Student: How does a binder hold a surface where acidic and basic side chains sit right beside greasy ones? That is the problem at this site on a tail assembly chaperone from Thermodesulfobacteriota.

The target sequence is: MSQRKFRRAQQKSGKPQSQPQPSPSTTHQPSVQALVWYKEEHWLTLKEMFVDGDMLPASFDDWLTRAEKMKKDAEAAGDAVIKVFIDPETFPGWCESKGLPMDSEARSQLAIEVAQAQSFSV

The starting nanobody is: EVQLVESGGGVVQPGGSLRLSCAASGFSVSKRVMYWYRQAAGIERELIASIVSRGRIMYVDSVKGRFTISRDNSENTMYLQMNSLRAEDTGLYYCATTEMTWQDTDKVWGQGTLVTVSS

Tutor: It has to cover the nonpolar patches while finding partners for the polar groups it takes away from water. Here the target mixes V51, M55 and M70 with acidic D52, D103 and E105 and basic R66, K69 and R107. Numbering runs sequentially along each chain, with no antibody scheme. Every structure and change in binding we discuss is computed, not measured.

Student: Let's call the best design at each point the parent sequence. I only have budget for swaps that improve binding. Does T98K, in the binder's CDR3, qualify?

Tutor: It doesn't; predicted binding drops sharply. T98 only grazes target D52 and M55, and the lysine design cannot be placed reliably. A nearby acid may look inviting, but there is probably too little room for a long, charged side chain.

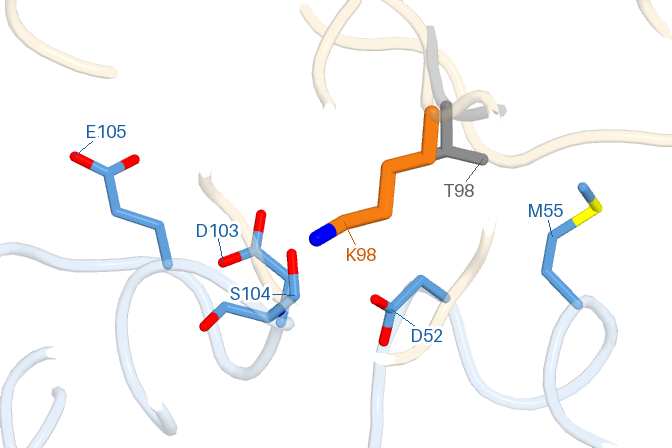
T98K laid onto the parent's pose near target D52, M55 and S104, with the old side chain gray, the new one orange and target residues blue. Throughout, dashed lines are the polar contacts of just the one model drawn; some don't hold up in repeat predictions, and the text doesn't count them.

Student: Is V33S+D104L an improvement over the parent sequence?

Tutor: No, it's predicted to be a long step backward, with no dependable pose. In CDR1, V33 rests against target V51 and D52; in CDR3, D104 forms a salt bridge with target R107. Losing either the nonpolar contact or the charge could be responsible.

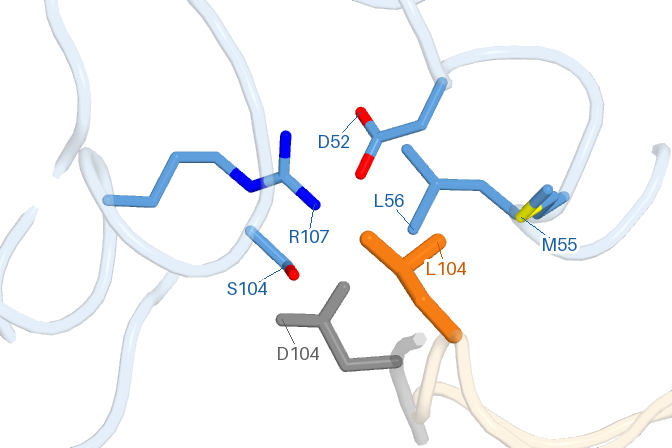
D104L with target D52, S104 and R107.

Student: How does W102A fare?

Tutor: About equally, by prediction. This CDR3 tryptophan lies against target R66 and K69, and its backbone hydrogen-bonds to R66. Alanine hardly reaches R66, and binder Q103 loses contact with target A67, so the big indole apparently brings little net benefit. The parent sequence stays.

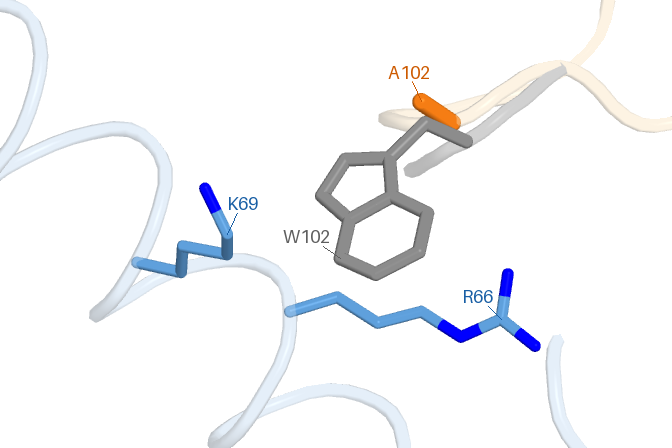
W102A beside target R66 and K69.

Student: Would you classify binding with W102F as increased, decreased or unchanged?

Tutor: Increased, as modelled, and the swap is kept. Phenylalanine retains tryptophan's contacts and adds target M70. Meanwhile, binder Q103 trades target A67 for contact with R66 and a hydrogen bond to W63. The smaller ring may let the loop settle better against this helix.

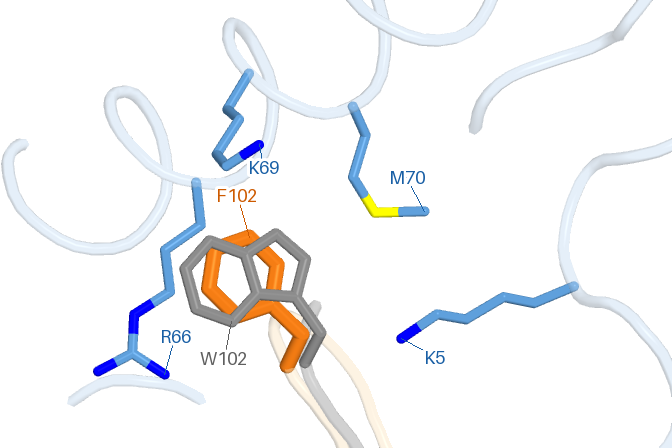
W102F with target R66, K69 and M70.

Student: Does F102L earn a place in my budget?

Tutor: It doesn't; expected binding falls steeply, and no trustworthy pose emerges. Leucine is hydrophobic too, but its branched shape may be a poor substitute for a flat ring along target R66, K69 and M70.

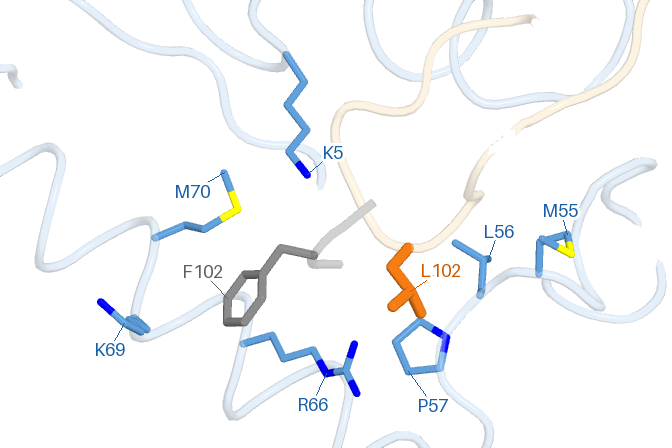
F102L laid onto the parent's pose, near target R66, K69 and M70.

Student: Does Y35S+T98V improve on the parent sequence?

Tutor: No, it's computed to be far worse, with no convincing placement. In CDR1, Y35 touches target V51 and P101 and hydrogen-bonds to D103. Serine keeps a hydroxyl but lacks the ring and the reach. That is a plausible cost, though this design cannot separate it from the swap at 98.

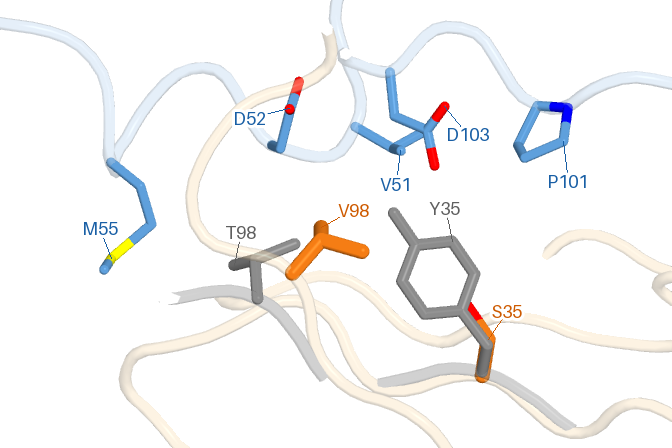
Y35S+T98V laid onto the parent's pose, with target V51, D52, M55, P101 and D103.

Student: How does T98A fare against the target?

Tutor: It fares better in the prediction and joins the parent sequence. Alanine, like threonine, only brushes target D52 and M55, so the contacts don't explain the gain. Perhaps threonine's hydroxyl is shielded from water without a good partner.

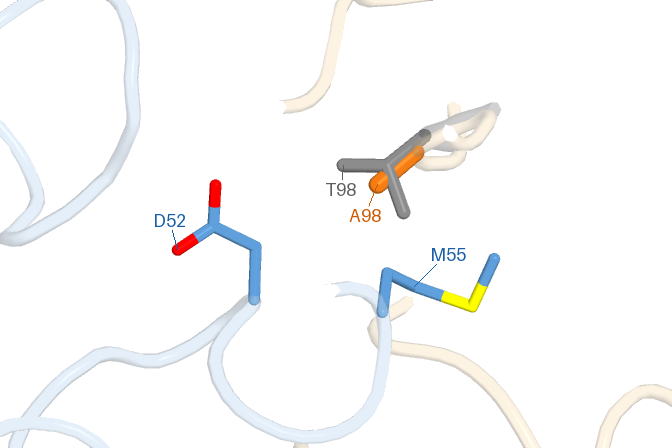
T98A beside target D52 and M55.

Student: How would you classify the effect of M100P?

Tutor: Predicted binding is increased, and proline is carried forward. Both side chains lean on target M55, so no new contact accounts for it. Proline restricts the backbone and might hold CDR3 closer to its bound shape.

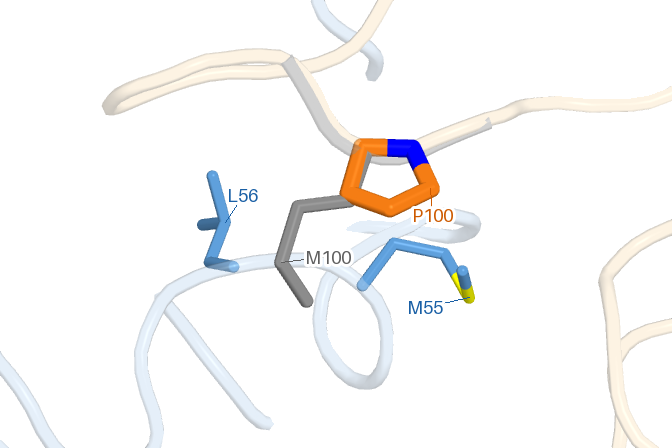
M100P with target M55 and L56.

Student: Is F102Q+D104S worth paying for?

Tutor: No, modelled binding goes far down, and the pose is unresolved. The binder gives up both the ring against target R66, K69 and M70 and the charge paired with target R107. Any relief from removing an acid near target D52 seems insufficient, but neither swap can be blamed alone.

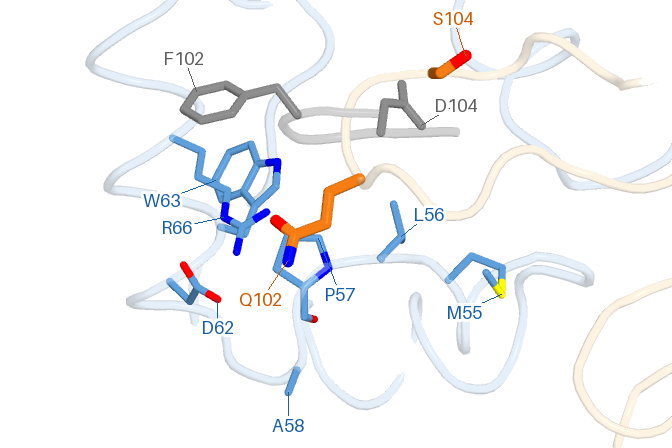
F102Q+D104S laid onto the parent's pose, near target M55, L56, W63 and R66.

Student: Is V52T, in CDR2, an improvement?

Tutor: No, it's predicted to be on par, so valine stays. Threonine has nearly the same shape and still meets target V51. Binder R56 gains a hydrogen bond to the backbone of target M49, without evident benefit.

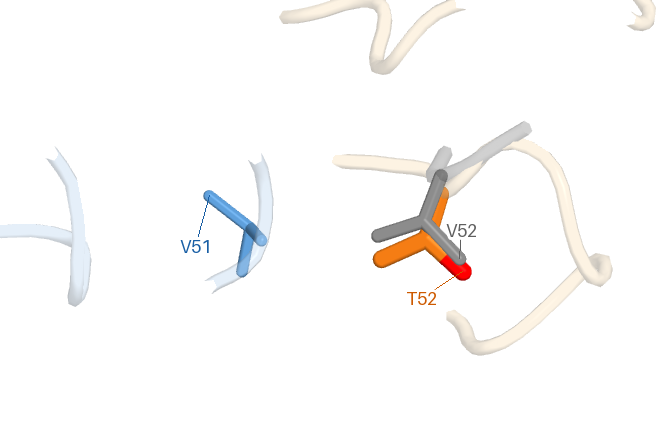
V52T beside target V51.

Student: Could you briefly describe how V33H+T105Q fares?

Tutor: Much worse, by computation, with no reliable pose. In CDR3, T105 hydrogen-bonds to target D52 and S104 while nestling against M55 and L56. Binder V33 also touches target D52. Both replacements are bigger, so either could crowd that region.

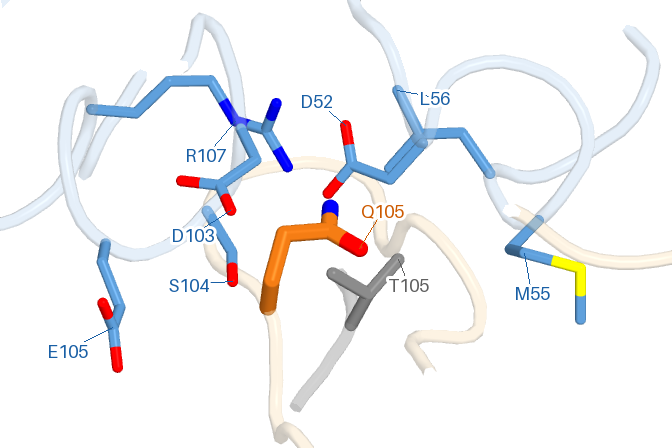
T105Q laid onto the parent's pose, among target D52, M55, L56 and S104.

Student: Is binding increased, decreased or unchanged with M58H+D106R?

Tutor: Increased, in the prediction, and both swaps enter the parent sequence. Position 58 in CDR2 has no lasting target contact before or after, and 106 in CDR3 only skims target S104 either way. Replacing an acid with arginine might suit the nearby target acids, but the contacts offer no explanation, and the credit belongs to the pair.

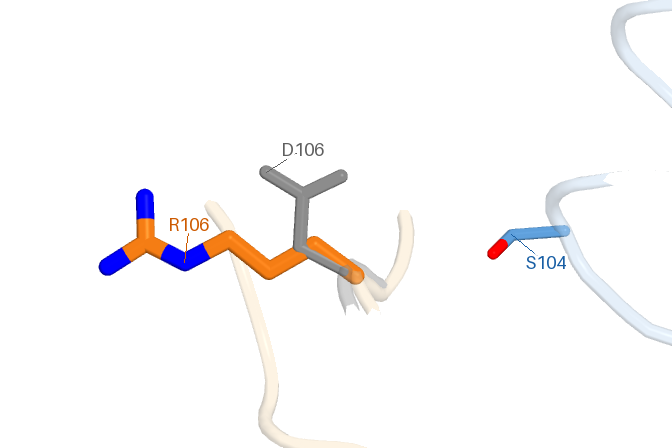
D106R beside target S104.

Student: Does Y35R qualify for my budget?

Tutor: It doesn't; predicted binding plunges, leaving no credible pose. Arginine could in principle pair with target D103, but it probably cannot reproduce the ring's fit against target V51 and P101. This single swap points to tyrosine itself being important.

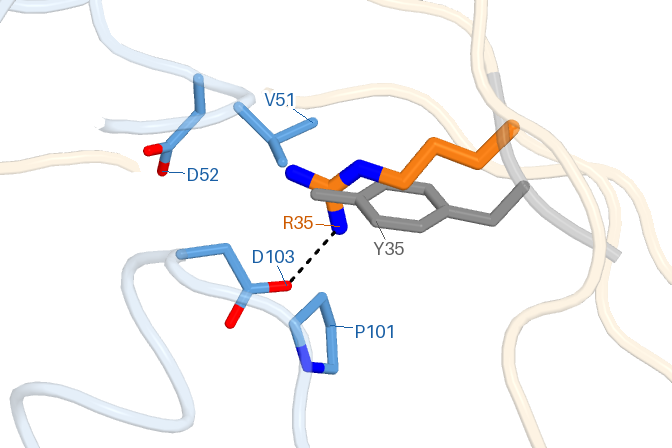
Y35R with target V51, D52, P101 and D103.

Student: Is F102L an improvement on the parent sequence as it now stands?

Tutor: No, it's again a large predicted step backward. This time there is a pose: leucine touches target R66 but loses K69, M70 and the backbone hydrogen bond. Since alanine roughly matches tryptophan here in the starting design, I suspect shape and loop positioning matter more than size.

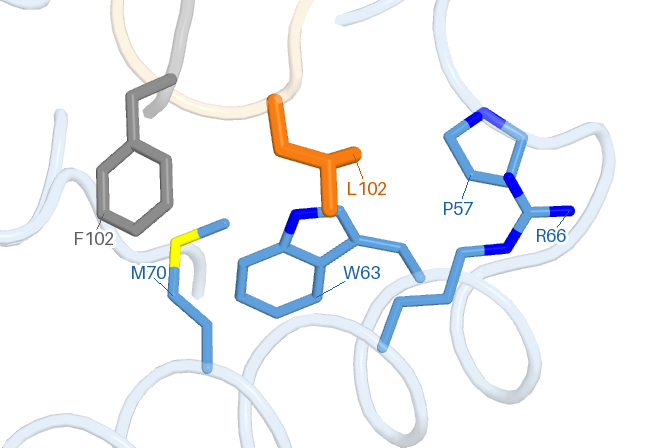
F102L with the parent laid onto the new pose, near target P57, W63, R66 and M70.

Student: How does T105S compare with the parent sequence?

Tutor: It's expected to fare far worse. Serine keeps the hydrogen bond to target D52, the contact with M55 and the backbone bond to S104. It loses the other hydrogen bond to target S104 and the packing against D52 and L56. Threonine's methyl probably both fills space and aims the hydroxyl.

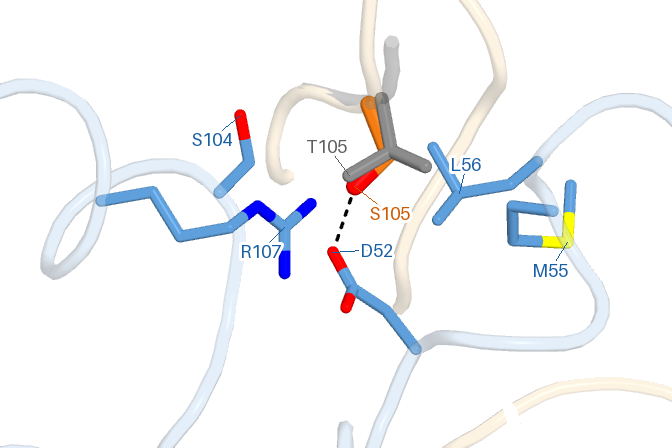
T105S among target D52, M55, L56 and S104.

Student: How would you classify A98V?

Tutor: Essentially unchanged in predicted binding, so alanine stays. In this parent sequence alanine sits against target M55, whereas valine meets target D52. Valine is about threonine's size, which suggests that alanine's earlier gain owes more to lost polarity than to lost bulk.

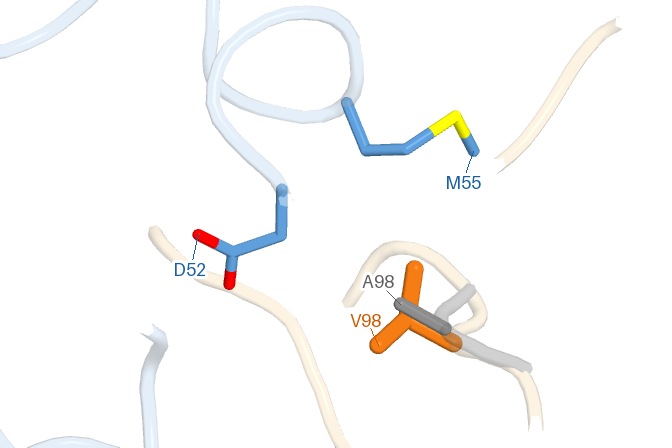
A98V beside target D52 and M55.

Student: Which design comes out best overall?

Tutor: The one carrying M58H+T98A+M100P+W102F+D106R. It is predicted to bind far better than the start, with a confidently modelled interface.

Its sequence is: EVQLVESGGGVVQPGGSLRLSCAASGFSVSKRVMYWYRQAAGIERELIASIVSRGRIHYVDSVKGRFTISRDNSENTMYLQMNSLRAEDTGLYYCATAEPTFQDTRKVWGQGTLVTVSS

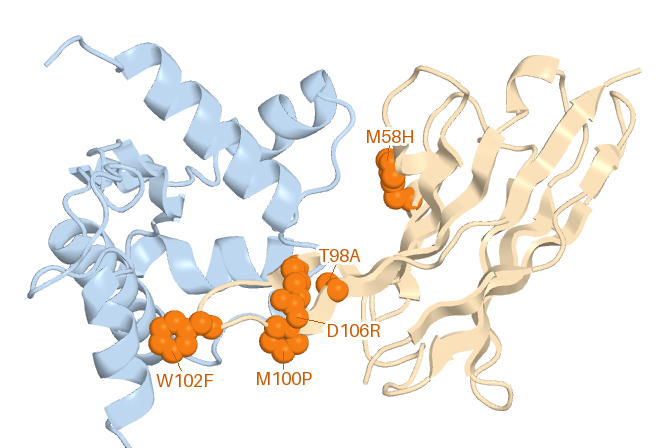
The whole final complex, with the target pale blue, the binder pale orange and side chains that differ from the start as orange spheres.

Student: So what does this target want from a binder?

Tutor: The predictions favor side chains that combine close packing with hydrogen bonding: tyrosine at 35 for target V51, P101 and D103, and threonine at 105 for target D52, M55, L56 and S104. They favor phenylalanine at 102 along target R66, K69 and M70, a small nonpolar residue at 98, proline at 100, and H58 with R106 as a pair.

The best model also keeps binder V33 and V52 against target V51, though threonine serves equally at 52. Salt bridges join binder D104 to target R107 and binder K107 to target D103 and E105, but no design isolates their value.

The predictions argue against lysine at 98 or arginine at 35, despite the neighboring acids. They also warn against leucine at 102 and serine at 105, where similar chemistry seems unable to make up for a different shape.